Scientist: The target is TusC, a sulfurtransferase complex subunit from Gammaproteobacteria, and the binder is an antibody Fv.

Target sequence: MTYSICIISTKSPYRGYSAKEALDTVMTSSSYNISTNLLLMGDGVYQIVAAQSPEQLSRKNLAALFKSLPLYGIEKVYVDETSLTERNLNAEQLLPNHEILTTAQLQTLLNKHNRILSF

Starting design: VH: QVQLVQSGAEVKKPGSSVKVSCKASGYTIEKLGFNWVRQAPGQGLEYLGIINLYFRLENYNEKFKGRVTITADKSTSTAYMELSSLRSEDTAVYYCARSGPPPQGLGPLDFVWGQGTMVTVSS VL: DVVMTQSPLSLPVTLGQPASISCRSSQSLLKSNGVTQLYWFQQRPGQSPRRLIYQVSNRFSGVPDRFSGSGSGTDFTLKISRVEAEDVGVYYCMQRYQLPYTFGQGTKLEIK

Predicted complex (target, then binder):
């Protein structure tokens, strides 16, 4: 139907710049009017955990980027259920505007995209 | 500051092809998009298409389908537009215009035009 | 394709007076996120187009504040509060709502 890209973000927000790079890539892709979805997997699920302790400047900037995603037409962020379970995280700990996917739903989501980019 | 430098003017015969280049300098083009637009003498702007290699985006105006090919070379930071089966009505100035990643959160800040390439098609 | 229609196509103005250019789209340019993808460009005689306004009302860096944009949905306006000699040229609206992007016919601004 429509050319679409799924961005998979797998890295912790506490180290390095990969989480921010993935978000920047989502926003850039959307600026070309490409249908774009963001999927958090592995340690990437920590990116959407609501802040619970004093944090570095980079975490404040990351939360601002997530808050700005609706400006780019990205109303929700997909989150891997298995990754949450493995890290003892549940939905109540996450920022709003997410959808948690089972493994089957995750595979269905990925199969709908023309391009997958992993960070 | 990023600049776009286009190849020089071309004079072509009907039925031939032309390939115009557009080199981006002063910036890494990994996620950079290149738009192509033309303007016939005394006329308005007409969109040809876009390429972005990173996102595998190629889109062409259907008016030119089958005659226009847009490519890019990441290693030289250069985009190309090739127009085939030239006719006299293809006489125009051909512009490239880049669009890059926006700075955080807000629309494109980077809609920069090249200097233009005159293509004249005459017998 | 989204059709963009400008009026007037020719706009003679007296130096120092305001100018107003209308642009109408064949469909709404409003994205679901509340952002409307309408751009304005200026082309001075003999030059490449240059960016003026993005997303209806935001000036690009270096654009004088005498230029302003407004509108919503399908109806948009570019205004110049006080026309100066360097404002002579052709003004284009463009939609960035969907590919292929499309331009209005252009409005030629001249000093009478």
């Amino acid at each position: 139907m429509t050319y679409s890209i799924c961005i998979i973000s797998t890295k912790s927000p506490y180290r390095g710049y990969s989480a921010k790079e993935a978000l920047d890539t989502v926003m850039t892709s959307s600026s070309y009017n490409i249908s774009t979805n963001l999927l958090l997997m592995g340690d990437g699920v920590y990116q959407i955990v609501a802040a619970q302790s004093p944090e570095q400047l980079s975490r404040k900037n990351l939360a601002a980027l997530f808050k700005s995603l609706p400006l780019y037409g990205i109303e929700k962020v997909y989150v891997d259920e298995t990754s949450l379970t493995e890290r003892n995280l549940n939905a109540e700990q996450l920022l709003p505007n997410h959808e948690i996917l089972t493994t089957a739903q995750l595979q269905t989501l990925l199969n709908k995209h023309n391009r997958i980019l992993s960070f | 500051q990023v600049q776009l430098v286009q190849s020089g003017a071309e004079v072509k015969k009907p039925g031939s092809s032309v390939k115009v280049s557009c080199k981006a300098s002063g910036y890494t083009i990994e996620k950079l998009g290149f738009n192509w637009v033309r303007q016939a003498p005394g006329q308005g702007l007409e969109y040809l298409g876009i390429i972005n290699l990173y996102f595998r985006l190629e889109n062409y105006n259907e008016k030119f389908k089958g005659r226009v090919t847009i490519t890019a070379d990441k290693s030289t930071s250069t985009a190309y537009m090739e127009l085939s089966s030239l006719r006299s009505e293809d006489t125009a100035v051909y512009y490239c215009a880049r669009s890059g990643p926006p700075p955080q959160g807000l629309g494109p800040l980077d809609f920069v035009w090249g200097q233009g390439t005159m293509v004249t098609v005459s017998s | 394709d989204v059709v963009m229609t400008q009026s007037p196509l020719s706009l003679p103005v007296t130096l120092g007076q305001p100018a107003s250019i209308s642009c109408r789209s064949s469909q709404s340019l409003l994205k679901s996120n509340g952002v409307t993808q309408l751009y304005w460009f200026q082309q001075r005689p003999g030059q490449s187009p240059r960016r003026l306004i993005y997303q209806v009302s935001n000036r690009f860096s270096g654009v004088p504040d005498r230029f302003s944009g407004s509108g919503s949905g399908t109806d948009f306006t570019l205004k110049i509060s006080r026309v100066e000699a360097e404002d002579v040229g052709v003004y284009y609206c463009m939609q960035r709502y969907q590919l292929p992007y499309t331009f209005g016919q252009g409005t030629k601004l001249e000093i009478k």

Where does the antibody sit?

Colleague: Mainly on a helical surface that includes T25, T28, S31 and Y32, reaching L71 on another helix and strand residues R115 and L117. Target residues have no prefix, while H: and L: mark the heavy and light chains, each numbered sequentially. All structures and outcomes here are computed predictions, unconfirmed by experiment.

Scientist: The start is our working design, then. What happens with H:G33M, where the glycine backbone hydrogen-bonds to Y32?

Colleague: The modelled interface deteriorates sharply. No reliable pose emerges, so I can only infer that a long side chain has no room beside Y32. Glycine stays.

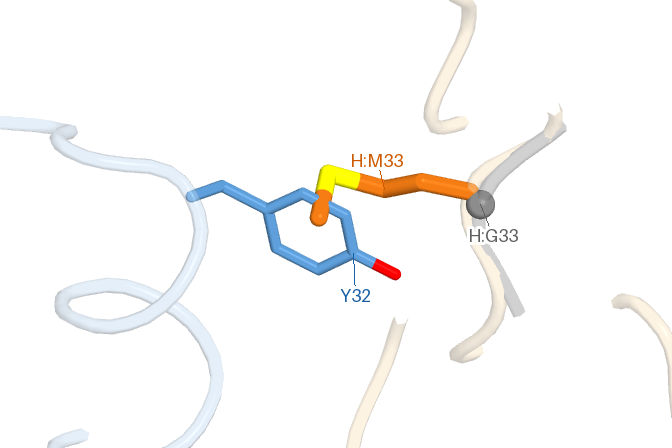
H:G33M overlaid on the working design's pose near Y32, with the old residue gray, the new one orange and the target blue. Here and below, any dashes link polar atoms that lie close in one sampled model; the text follows the consensus of the predictions, so the two can differ.

Scientist: H:R56 lies against R115, putting like charges together. How does H:R56Y fare?

Colleague: It is predicted to be damaging, so arginine remains. The variant's placement is uncertain. Perhaps a rigid aromatic ring fits poorly here, outweighing any relief of repulsion.

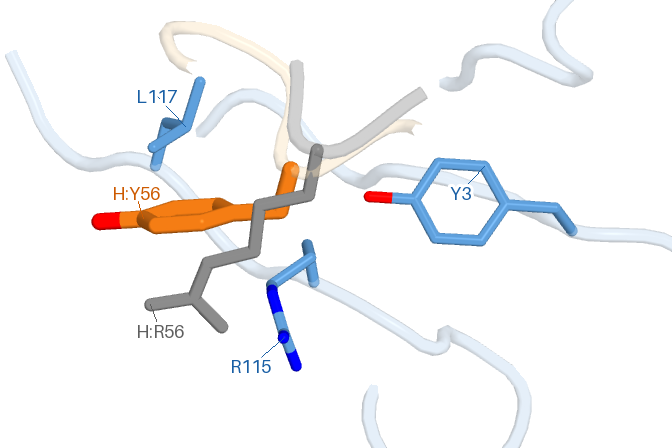
H:R56Y with Y3, R115 and L117.

Scientist: And H:P101Y, replacing a proline that rests on T28?

Colleague: It is predicted to be neutral and is not adopted. Tyrosine still meets T28 and adds a hydrogen bond to T25. However, H:K31 loses its bond to T25, L:R96 its bond to N33, and H:N52 its packing against Y32. Gains and losses may cancel.

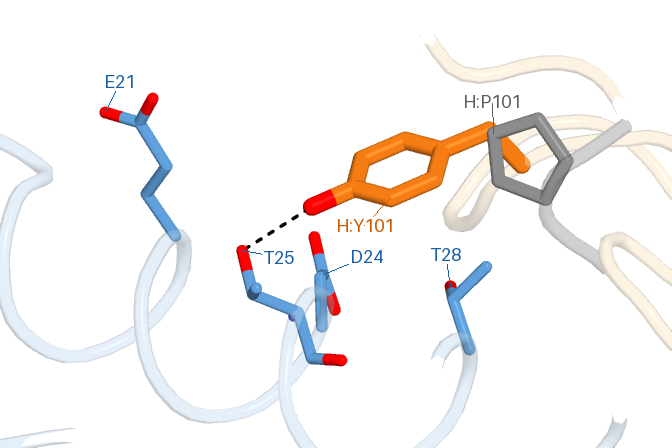
H:P101Y among E21, D24, T25 and T28.

Scientist: What about H:R56G, removing the side chain next to R115 altogether?

Colleague: It scores level with the working design, which stands. The glycine backbone hydrogen-bonds to Y3, while L:N33 loses contact with G73. The arginine side chain seems to offer little net benefit.

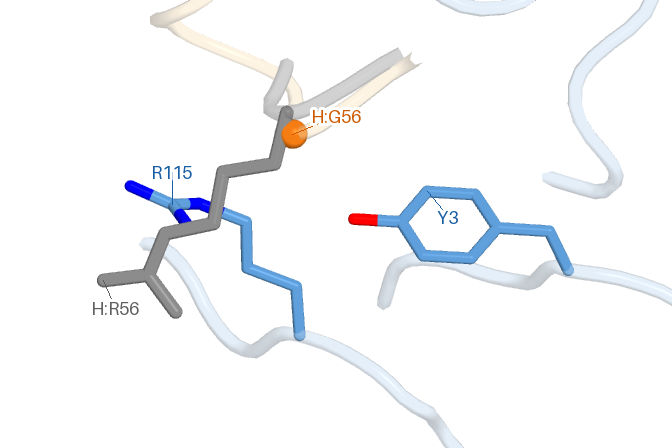
H:R56G beside Y3 and R115.

Scientist: L:R96 hydrogen-bonds to the backbone of S31 and, through its own backbone, to N33. What does L:R96I do?

Colleague: The modelled interface improves, and this becomes the working design. The S31 bond goes, but the N33 bond survives. H:L106 now meets M27 and H:L109 meets Y32, although H:N52 stops packing there. A compact hydrophobic side chain may let the heavy chain's third binding loop, CDR-H3, settle against the helix.

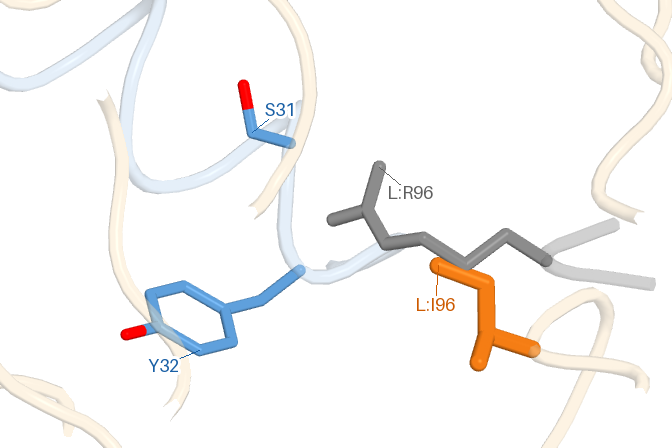
L:R96I near S31 and Y32.

Scientist: H:F55 touches I5, T25, T28, S29, Y32 and I34, and its backbone bonds to Y3. How does H:F55L compare?

Colleague: The variant is more likely to bind, by the model, and is carried forward. Leucine covers a smaller patch, T28 and S29, without the Y3 bond. H:Y54 trades its backbone bond to R115 for a hydrogen bond to T25 and contact with T28. H:R56 gains a backbone bond to R115 as their charges separate. The smaller side chain probably lets its neighbours fit better.

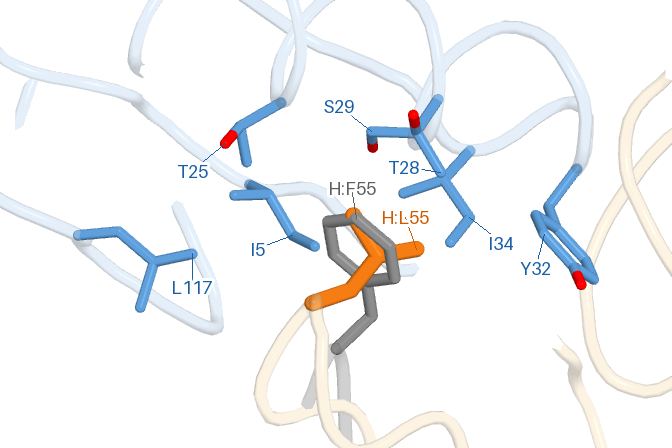
H:F55L with surrounding residues including T28, S29 and Y32.

Scientist: H:Q104 has no consistent contact with the target. Does H:Q104S matter?

Colleague: It is predicted to be tolerated, with no gain, so glutamine stays. Serine only grazes Y72, which suggests a peripheral position.

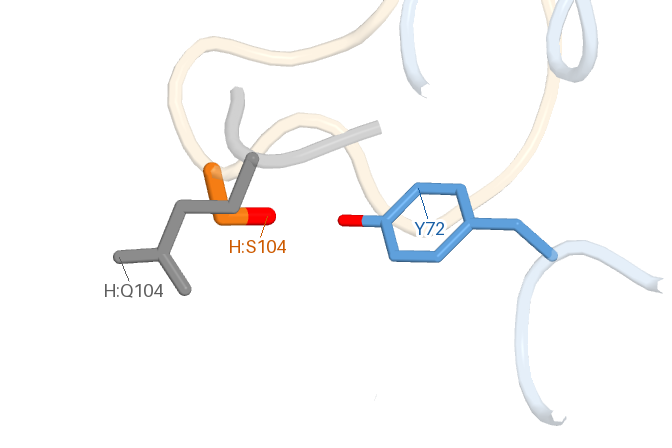
H:Q104S near Y72.

Scientist: Its neighbour H:G105 just brushes S31 and Y72. What comes of H:G105P?

Colleague: That change is predicted to be advantageous and joins the working design. Proline nestles against L71 and Y72, while H:L106 gives up its Y72 contact. The ring supplies nonpolar surface for this hydrophobic patch and may also stiffen the loop.

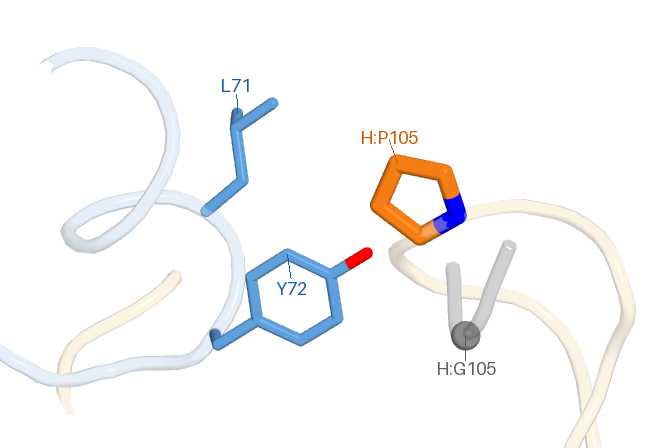
H:G105P with L71 and Y72, the previous binder overlaid on the new pose.

Scientist: And H:G100E, at a glycine that makes only glancing contact with Y32?

Colleague: It scores above the working design and is kept. Glutamate itself hardly reaches Y32, but H:S99 gains packing and a hydrogen bond there. The benefit may be indirect, through a less flexible backbone, since no charged partner appears on the target.

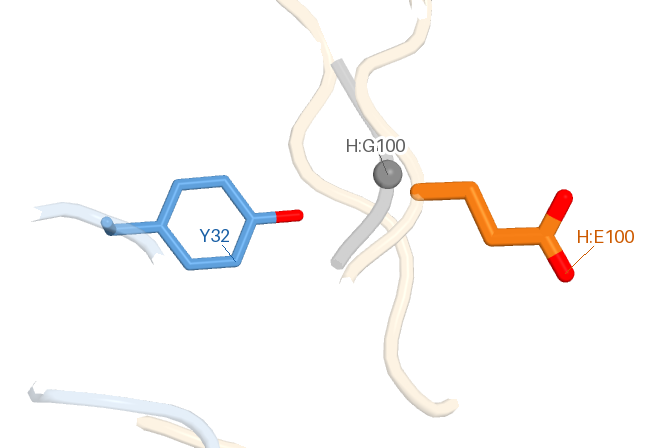
H:G100E near Y32.

Scientist: So H:S99 now lies against Y32, bonding through both backbone and side chain. What about H:S99T?

Colleague: The modelled interface holds steady, and serine is retained. Threonine makes the same contacts, presumably because it also carries a hydroxyl, while H:L55 loses a contact with Y32.

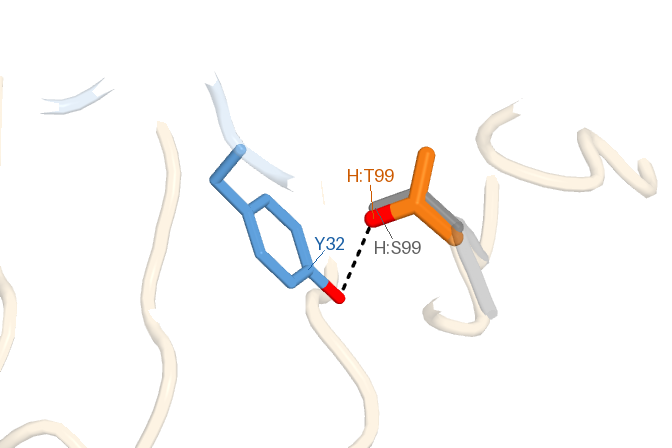
H:S99T beside Y32.

Scientist: H:P101 at this point contacts both T28 and Y32. How does the trial of H:P101A go?

Colleague: The variant is about as likely to bind, by the model, so proline stays. Alanine merely skims T28, S31 and Y32. H:K31 also loses a backbone bond to Y32, and H:P102 its contact with S31. The contacts don't explain why these losses cost so little.

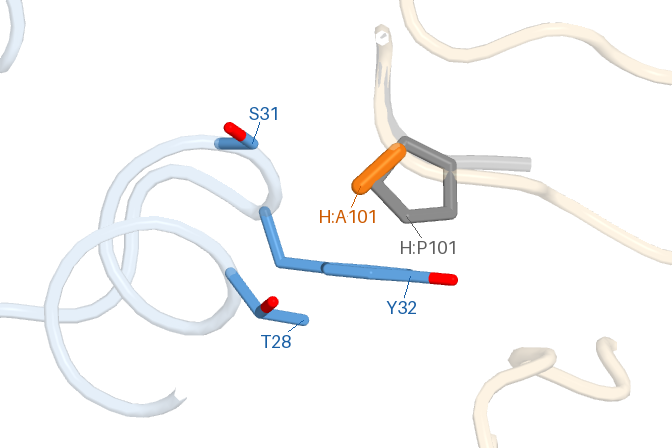
H:P101A with T28, S31 and Y32.

Scientist: H:L109 presses against S31 and Y32. What follows from H:L109I?

Colleague: It is predicted to be deleterious, and leucine remains. Isoleucine keeps Y32 but loses S31. Both H:I50 and H:S99 stop packing against Y32, and H:S99 loses its side-chain bond there. Branching closer to the backbone probably disturbs the fit around that tyrosine.

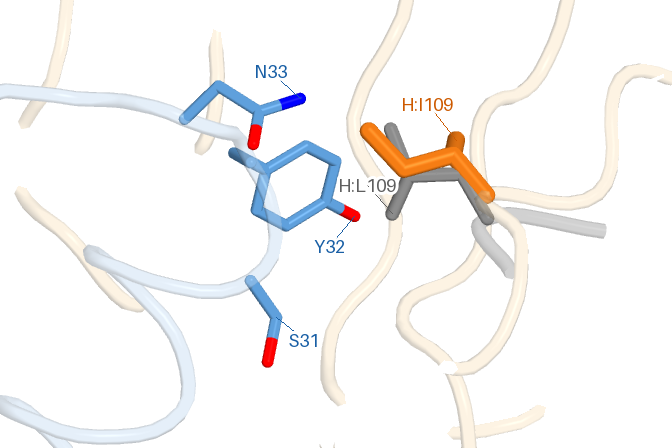
H:L109I with S31, Y32 and N33.

Scientist: H:R56 now bonds to R115 through its backbone and leans on L117. What does H:R56G do in this setting?

Colleague: It is predicted to be neutral and is not taken up. The L117 contact disappears, but the R115 bond, which needs no side chain, persists.

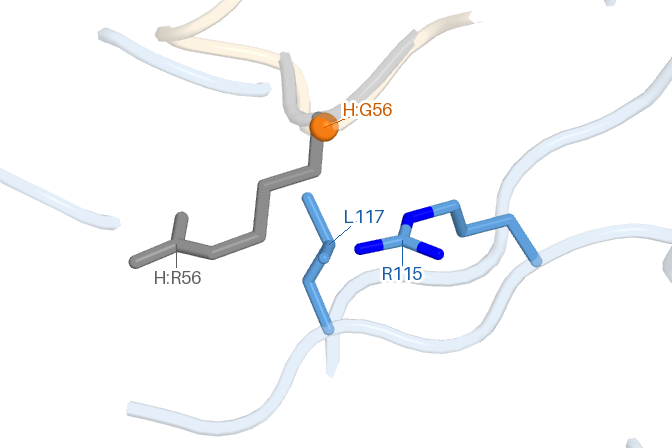
H:R56G near R115 and L117.

Scientist: And H:R56N, starting from those same contacts?

Colleague: It scores about the same as the working design, so arginine stays. Asparagine likewise keeps the R115 bond and loses L117, suggesting that this contact with L117 is dispensable.

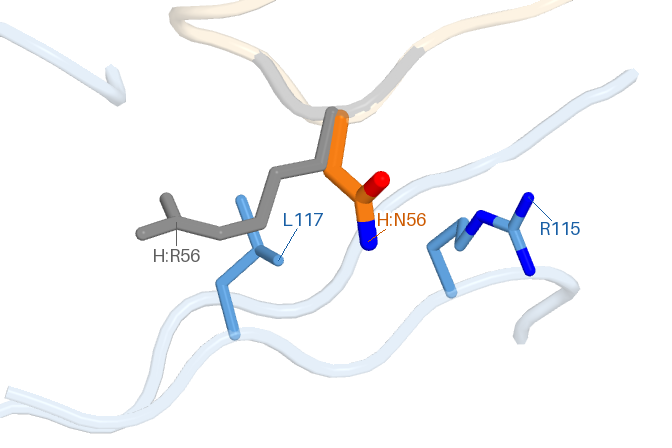
H:R56N near R115 and L117.

Scientist: Which design comes out best overall?

Colleague: The one carrying H:F55L + H:G100E + H:G105P + L:R96I. It scores far above the start, and its interface is predicted with confidence.

Its sequence: VH: QVQLVQSGAEVKKPGSSVKVSCKASGYTIEKLGFNWVRQAPGQGLEYLGIINLYLRLENYNEKFKGRVTITADKSTSTAYMELSSLRSEDTAVYYCARSEPPPQPLGPLDFVWGQGTMVTVSS VL: DVVMTQSPLSLPVTLGQPASISCRSSQSLLKSNGVTQLYWFQQRPGQSPRRLIYQVSNRFSGVPDRFSGSGSGTDFTLKISRVEAEDVGVYYCMQIYQLPYTFGQGTKLEIK

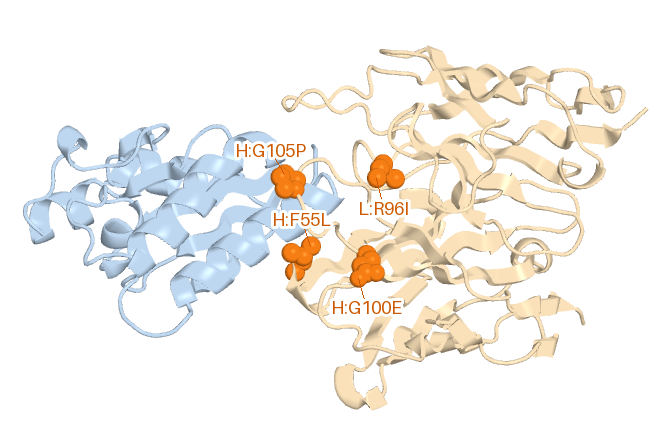
The whole final complex, with the target pale blue, the binder pale orange and side chains that differ from the start as orange spheres.

Scientist: What does this target want from a binder?

Colleague: The predictions favor a close fit around Y32, with nonpolar packing from H:I50, H:L55 and H:L109, a small hydroxyl side chain at H:99, and backbone bonds from H:K31 and H:G33. Nearby, H:Y54 bonds to T25, while L:Q37 and the backbone of L:I96 hold N33.

They also prefer leucine to phenylalanine at H:55, isoleucine to arginine at L:96, proline at H:105 against L71 and Y72, and glutamate to glycine at H:100. Several of these seem to act through their neighbours, so a residue's own contacts are an incomplete guide.

H:101 and H:104 tolerate the replacements tried, and H:56 accepts glycine or asparagine. The things to avoid, by the model, are tyrosine at H:56, isoleucine in place of leucine at H:109 and, above all, a bulky side chain such as methionine at H:33.